# Designing a minibinder against a streptococcal PfkB family kinase

The target was a PfkB family carbohydrate kinase from Streptococcus.

Target sequence: MSKIVVVGSISMDLVMRTKRIPEGGETIFGDSFNIVPGGKGANQAVAIGRLSSVEDNIYIFGNVGEDIFSADLLSNLQNNDISTAYVGTVPQSTGVAQITLYGGDNRIIYYPGANREFN

Starting binder: SNLVRIFIVNAITGKTYAPEINTKTGEGKELHSSEDLEFTQRILKILERVAKPRSEGDKDLEQIVRAVKYAIKFTGAEFDEEKILN

Modelled complex:
Amino acid sequence: MSKIVVVGSISMDLVMRTKRIPEGGETIFGDSFNIVPGGKGANQAVAIGRLSSVEDNIYIFGNVGEDIFSADLLSNLQNNDISTAYVGTVPQSTGVAQITLYGGDNRIIYYPGANREFN
Amino acid sequence: SNLVRIFIVNAITGKTYAPEINTKTGEGKELHSSEDLEFTQRILKILERVAKPRSEGDKDLEQIVRAVKYAIKFTGAEFDEEKILN
Repeated sequence: MSKIVVVGSISMDLVMRTKRIPEGGETIFGDSFNIVPGGKGANQAVAIGRLSSVEDNIYIFGNVGEDIFSADLLSNLQNNDISTAYVGTVPQSTGVAQITLYGGDNRIIYYPGANREFN
Repeated sequence: SNLVRIFIVNAITGKTYAPEINTKTGEGKELHSSEDLEFTQRILKILERVAKPRSEGDKDLEQIVRAVKYAIKFTGAEFDEEKILN
């Protein structure tokens, strides 16, 4: 059985859909809001796990924080048969991507948090 | 199996470096690109800080570390496997 190792980021995507971007000081209603496991390292590991043999051992090396996102991110990896044995838990916040989708455009604010060691 | 595949994924761009190493023979694809040296050094530094043995004599981690060491041997990157394994 072979080993597959992914080194990369683990983060949560906070995805807001809206018709437009609000002006400064303005409040508008969003059309939808979704919280989705993300991070380019984690996404790659999940994709590899879906294409690989059940006999392959898949590991991710990365960091999460000690917050409400970390358990969900670890569970997502584990549910996709990715070993989290080498995922660190650090006192920084879990990485977050704040994503606003507006028409065919997007705005992304990325907070690396625990992923700072990978940038 | 002695085969290790390593995917080093950039957090911003998604650019991926994917060496594959046979850890018994040392045969496989290694990195040679100076363009990737800074990225490789950052990831190795993270491995040194984050990866910890699950137990004394963690053979899985030893094999992974050996594959990484081989994959980067011509990049000029420094890698102290003892910091990870001990």

All structures, and every rise or fall in binding, were computed predictions that were not checked by experiment.

## The first strand and the first helix

We began with F to Y at position 7, in the binder's first strand, and R to K at position 49, in its first helix. This mutant was predicted to diminish binding. Binder F7 had rested against target I4, V6 and I48, while R49 had no lasting partner. Both mutations were chemically modest, yet the mutant could not be placed reliably on the target, leaving the loss unexplained.

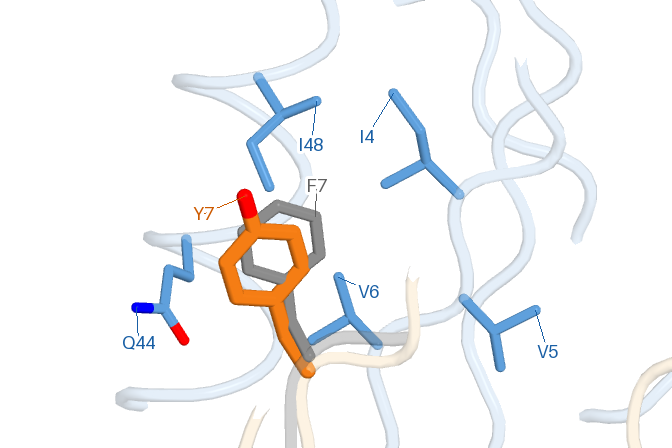
F to Y at position 7 near target I4, V6 and I48, with the old side chain gray, the new one orange and target residues blue. These views use one predicted model apiece and draw its polar contacts as dashes; a bond that most other predictions lack is treated as absent in the text.

Next came I to G at position 43 and L to R at position 47, both in the first helix. The pair was predicted to be deleterious. Binder I43 had covered target V7 and F118, and L47 had met target F61. No dependable complex emerged, perhaps because glycine removed packing and loosened the helix, or because arginine brought charge to a greasy surface.

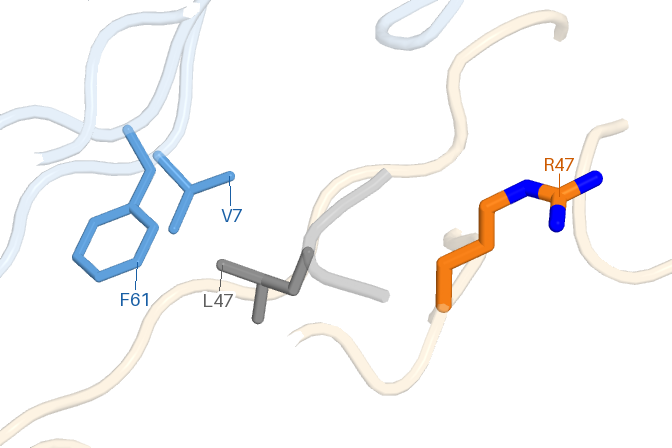
L to R at position 47, overlaid on the earlier pose beside target V7 and F61.

We then had V to T at position 9, in the first strand, with V to I at position 50, in the first helix. This mutant was predicted to boost binding greatly and became the running best. Binder V9 had made a backbone hydrogen bond with target V7 and packed against K40, G41 and Q44; threonine instead hydrogen-bonded to Q44. Binder V50 had grazed target Y86, whereas isoleucine brushed E117 and F118. Elsewhere, binder F7 reached target Q44, and binder A11 and R54 gained hydrogen bonds to target K40 and A85, respectively. Neither mutation could be credited alone.

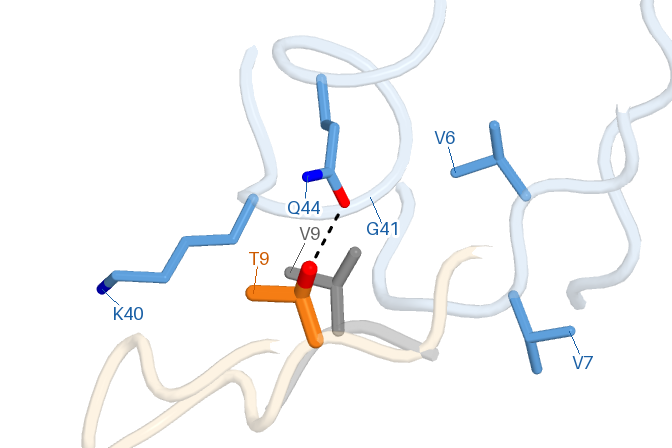
V to T at position 9 among target V7, K40, G41 and Q44.

With I to S at position 6, in the first strand, and R to F at position 49, the design was expected to be a much weaker binder. Binder I6 had only skimmed target V5, while R49 by now formed a salt bridge with target E117. The mutant's placement was uncertain. Serine suits a strand less well than isoleucine, so the binder's own fold may have suffered.

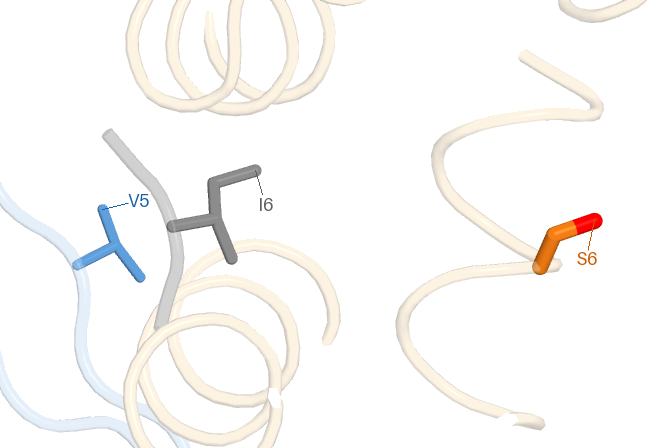
I to S at position 6, overlaid on the earlier pose beside target V5.

Combining F to L at position 7 with A to I at position 11, in the following loop, was predicted to be very damaging. Leucine kept the backbone bonds and touched target V6 and Q44, but lost the ring's reach to I4 and I48. Binder I11 traded a backbone hydrogen bond to target K40 for packing against S9 and N119. The new contacts apparently did not repay those losses.

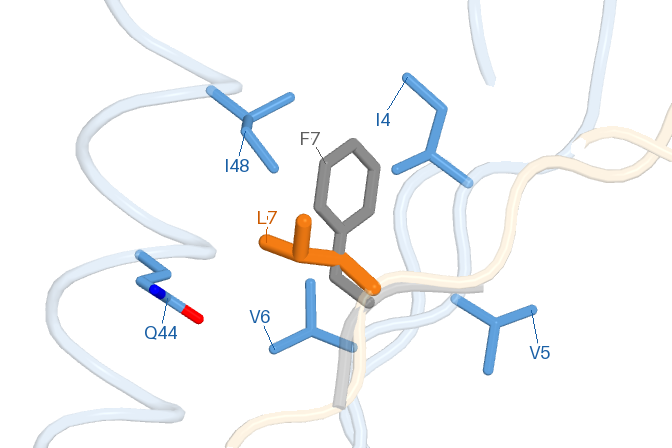
F to L at position 7 near target I4, V6, Q44 and I48.

## Around target K3 and the neighboring hydrophobic surface

The next mutant carried I to V at position 46, in the first helix, and D to R at position 60, in the second. It was predicted to diminish binding sharply. Binder I46 had lain against target E117 and F118, and D60 had a salt bridge to target K3 and a hydrogen bond to Y59. No reliable structure resulted, but a positive charge facing that lysine was a plausible liability.

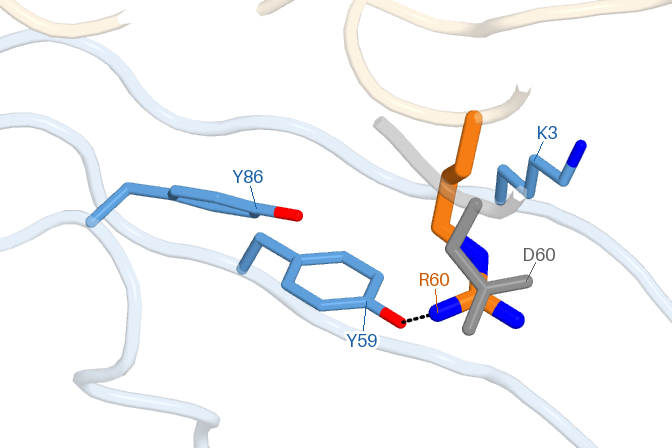
D to R at position 60 near target K3, Y59 and Y86.

V to L at position 4, in the first strand, together with L to W at position 47, was predicted to be strongly deleterious. Binder V4 had made only glancing contact with target K3 and V5, whereas L47 sat against target V7 and F61. Tryptophan may have been too bulky there, although the modelled complex was too uncertain to show it.

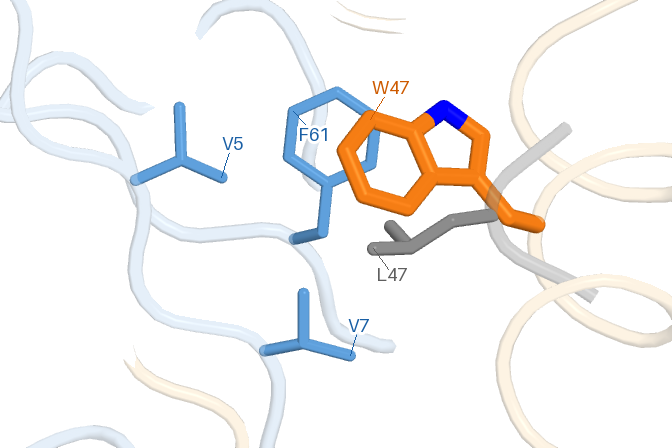
L to W at position 47 near target V5, V7 and F61.

F to Y at position 7 returned, now with T to V at position 16 in the second strand, and the pair was predicted to be neutral. Tyrosine kept the backbone bonds and the packing against target I4, V6 and I48, suggesting room for its hydroxyl. Binder positions 7 and 9 lost contact with target Q44, which position 16 merely grazed before and after. The running best stayed unchanged.

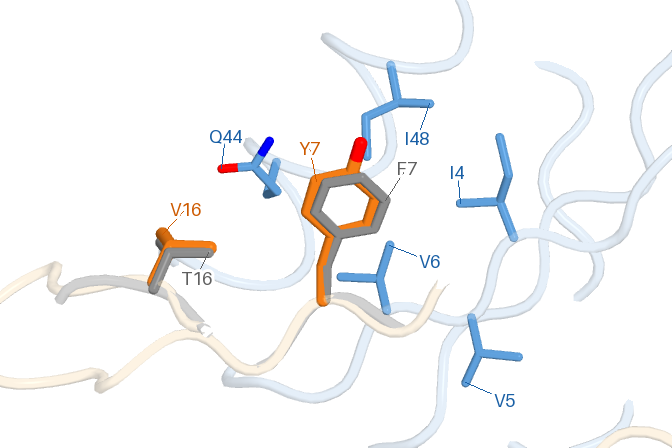
F to Y at position 7 and T to V at position 16, with target I4, V6, Q44 and I48.

Then came R to K at position 42, in the first helix, and D to Q at position 60. A far weaker binder was expected. Binder R42 had hydrogen-bonded to the backbone of target N119, which the shorter lysine might not reach, and glutamine lacked the charge that had paired D60 with target K3. With no trustworthy complex, either explanation remained possible.

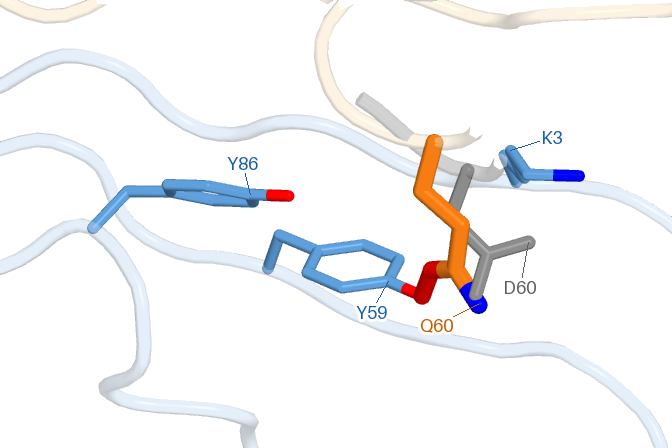
D to Q at position 60 near target K3, Y59 and Y86.

L to V at position 3, in the first strand, with I to A at position 46 was predicted to diminish binding substantially. Binder L3 had shared a backbone hydrogen bond with target K3; valine only brushed S2 and K3. Alanine still touched target E117 and F118, though with less side chain to bury. Binder F7 also lost target Q44, and binder L47 lost target V7, suggesting a wider loosening.

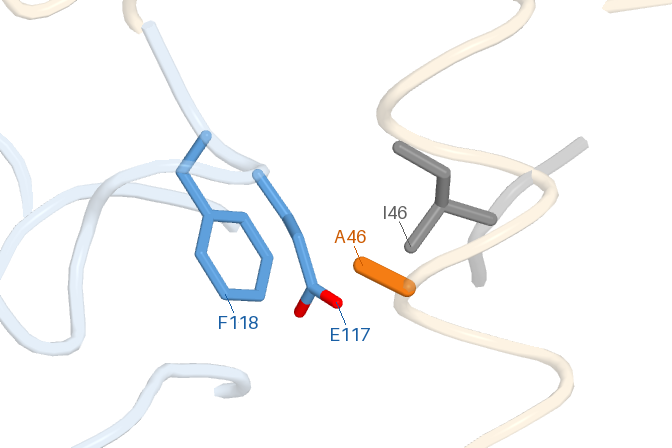
I to A at position 46 beside target E117 and F118.

Another mutant joined L to F at position 3 with I to V at position 50, and was predicted to be highly damaging. The binder shifted on the target. Its position 3 lost the backbone bond to target K3, and its S1 left target M1 and S2. Valine at position 50 settled against target Y86, where isoleucine had brushed E117 and F118. Either mutation could have driven the shift.

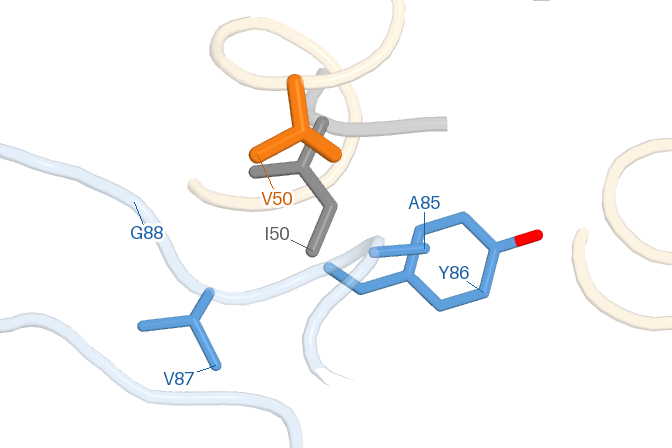
I to V at position 50 near target A85 and Y86, with the old binder overlaid on the new pose.

## The paired strands and the helices beside them

F to V at position 7 and T to V at position 9 were together predicted to be beneficial, and both were carried into the running best. Binder V7 kept its backbone bonds and touched target V6 and I48, giving up I4 and Q44. Binder V9 exchanged threonine's hydrogen bond for backbone pairing with target V7 and packing against K40, G41 and Q44. Binder A11 lost its bond to target K40 but met Y110. Valine favors strands, so the longer pairing may have outweighed the missing ring.

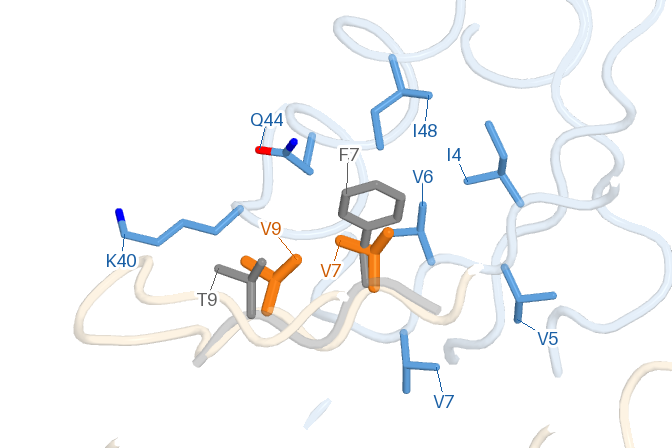
F to V at position 7 and T to V at position 9, with target V6, V7, K40, Q44 and I48.

We moved on to V to I at position 4 and D to E at position 60, which were predicted to be markedly deleterious. Glutamate retained the links to target K3 and Y59, and binder I4 now packed against that lysine. However, binder Q63 stopped packing against it, and binder S1 lost target M1 and S2. Crowding was conceivable, but the contacts did not readily explain so large a drop.

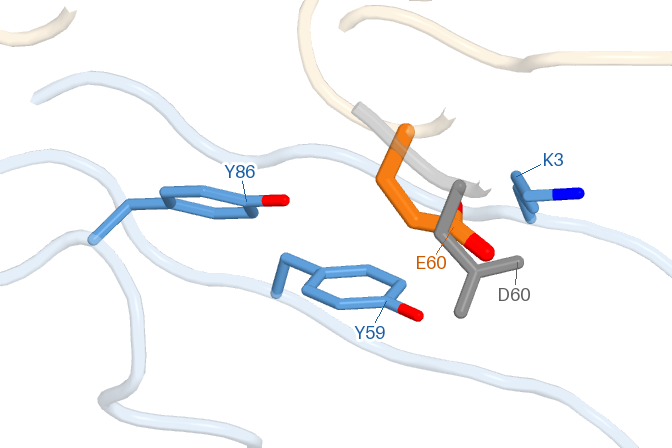
D to E at position 60 near target K3, Y59 and Y86.

V to I at position 4 was also paired with I to K at position 64, in the second helix. This design was expected to be a much weaker binder. Binder I64 had nestled among target V5, Y59 and F61, where burying a charge would probably be costly. No convincing arrangement was found, and the mutation at position 4 may have contributed too.

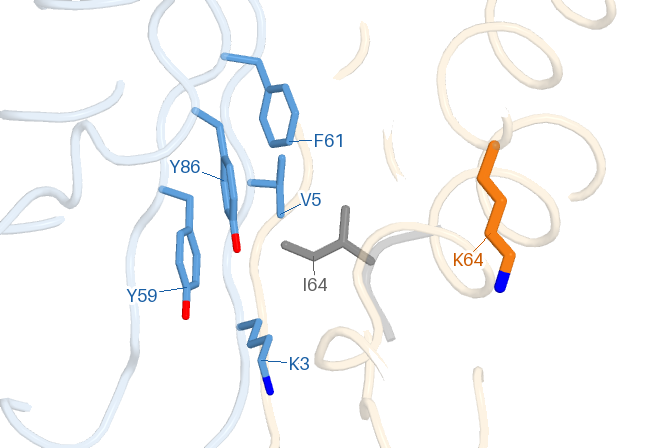
I to K at position 64, overlaid on the earlier pose among target V5, Y59 and F61.

Back on the strand, V to Y at position 7 with V to I at position 9 was predicted to diminish binding severely. The valines had paired with the target's backbone, the former facing target V6 and I48, the latter K40, G41 and Q44. The mutant had no well-defined placement. Since tyrosine had been accommodated once before, the extra bulk at position 9, or the combination, was a reasonable suspect.

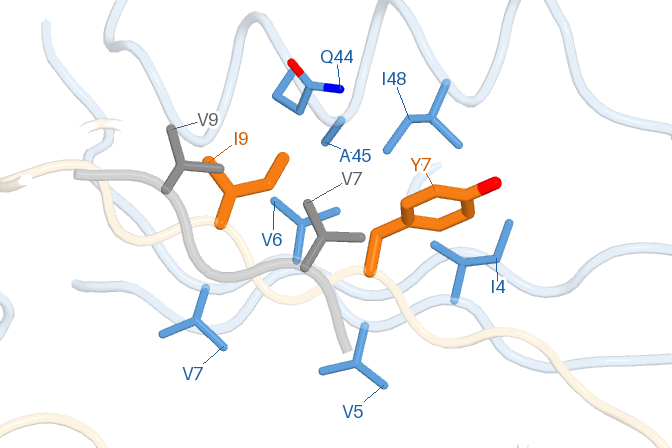
V to Y at position 7 and V to I at position 9, overlaid on the earlier pose near target V6, Q44 and I48.

In the first helix, L to M at position 47 and R to N at position 49 were predicted to be tolerated, with little change, and were not kept. Methionine, flexible and hydrophobic, covered target V7 and F61 as leucine had. Asparagine gave up the salt bridge to target E117, suggesting that this bridge was dispensable here.

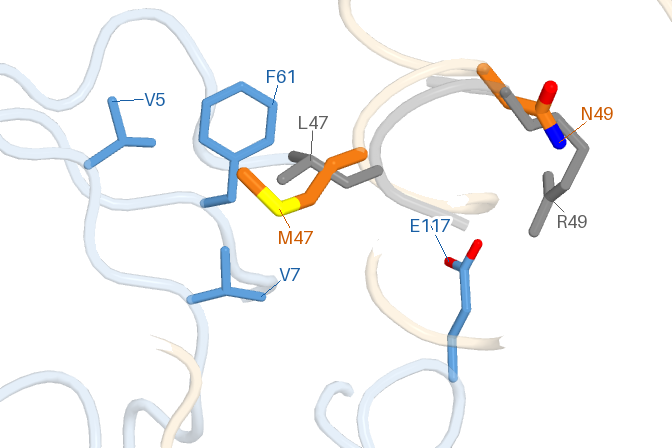
L to M at position 47 and R to N at position 49, with target V7, F61 and E117.

V to F at position 7 then came with P to V at position 19, in the second strand. The mutant was predicted to be advantageous and took over as the running best. The ring regained target I4 while keeping V6 and I48. Binder R5 gained a salt bridge to target D56, and binder I8 and D58 packed against target V7 and Y86, respectively, although binder A11 left target Y110. Position 19 had no steady contact in either form. Replacing proline may have regularized the binder's sheet, but its effect was not isolated.

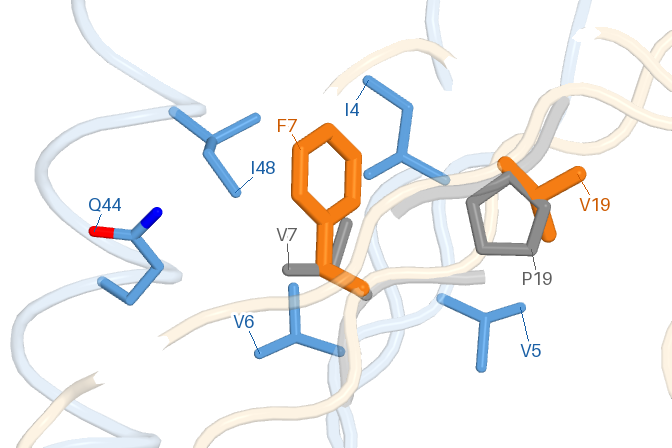
V to F at position 7 and P to V at position 19, with target I4, V6 and I48.

R to S at position 42 plus I to H at position 64 was predicted to be very damaging. Serine was probably too short to replace arginine's bond to the backbone of target N119. Histidine put a polar ring where isoleucine had fitted against target K3, V5, Y59 and F61. Both readings were tentative, since the complex could not be modelled with confidence.

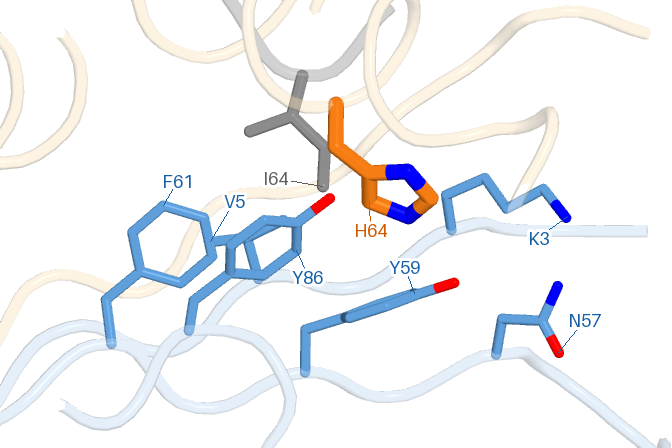
I to H at position 64 near target K3, V5, Y59 and F61.

R to Y at position 5 and F to Y at position 7, both in the first strand, were predicted to be neutral and were not carried forward. Binder Y5 kept the backbone bonds to target K3 and V5 and the contact with I4, adding S2 while losing the salt bridge to D56. Binder Y7 covered target I4, V6 and I48 as phenylalanine had. The preserved strand pairing may explain why so little changed.

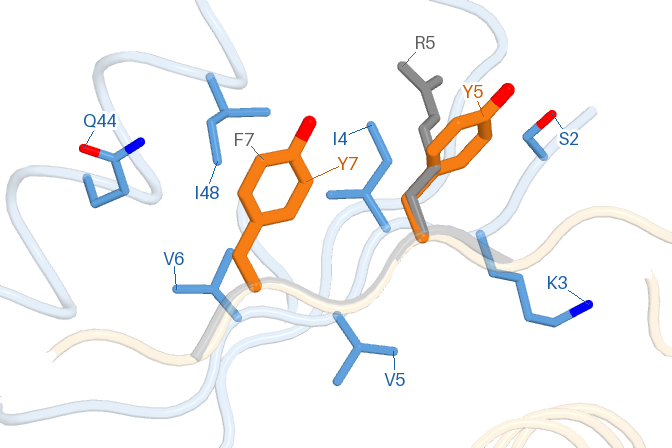
R to Y at position 5 and F to Y at position 7, with target S2, I4, V6 and I48.

## The interface as a whole

The overall best was the mutant that introduced V to F at position 7 and P to V at position 19, and it was expected to be a far stronger binder than the start. Because positions 7 and 9 had returned to their original residues, its only net mutations were P to V at position 19 and V to I at position 50, where isoleucine now lay against target F118.

Final binder: SNLVRIFIVNAITGKTYAVEINTKTGEGKELHSSEDLEFTQRILKILERIAKPRSEGDKDLEQIVRAVKYAIKFTGAEFDEEKILN

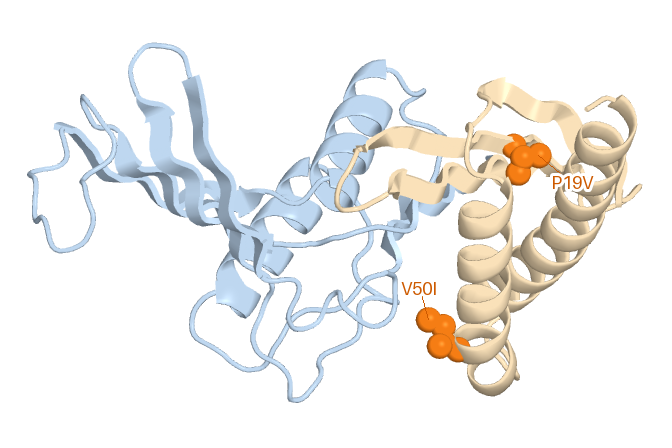
The final complex, with the target pale blue, the binder pale orange and side chains that differ from the start as orange spheres.

So what did this target want? Mutations always came in pairs, so preferences at single positions remained inferences. The predictions favored a binder strand whose positions 3, 5, 7 and 9 paired with the backbone of target K3, V5 and V7. They favored leucine at binder position 3, valine at 4 and isoleucine at 6. At 7, phenylalanine spanned target I4, V6 and I48, with tyrosine or valine workable in some combinations, while position 9 suited a small branched residue, valine or threonine. Away from the target, valine at 19 accompanied a predicted gain.

On the binder's helices, the predictions favored medium-sized hydrophobic side chains over target V5, V7, Y59, F61 and F118: isoleucine at 43, 46, 50 and 64, and leucine or methionine at 47. They also favored keeping binder R42 near target N119 and binder D60 beside target K3 and Y59, whereas the salt bridges from binder positions 5 and 49 appeared replaceable. They disfavored mutants that shrank positions 43 or 46, put charge or a large ring at 47 or 64, or replaced D60, even with glutamate.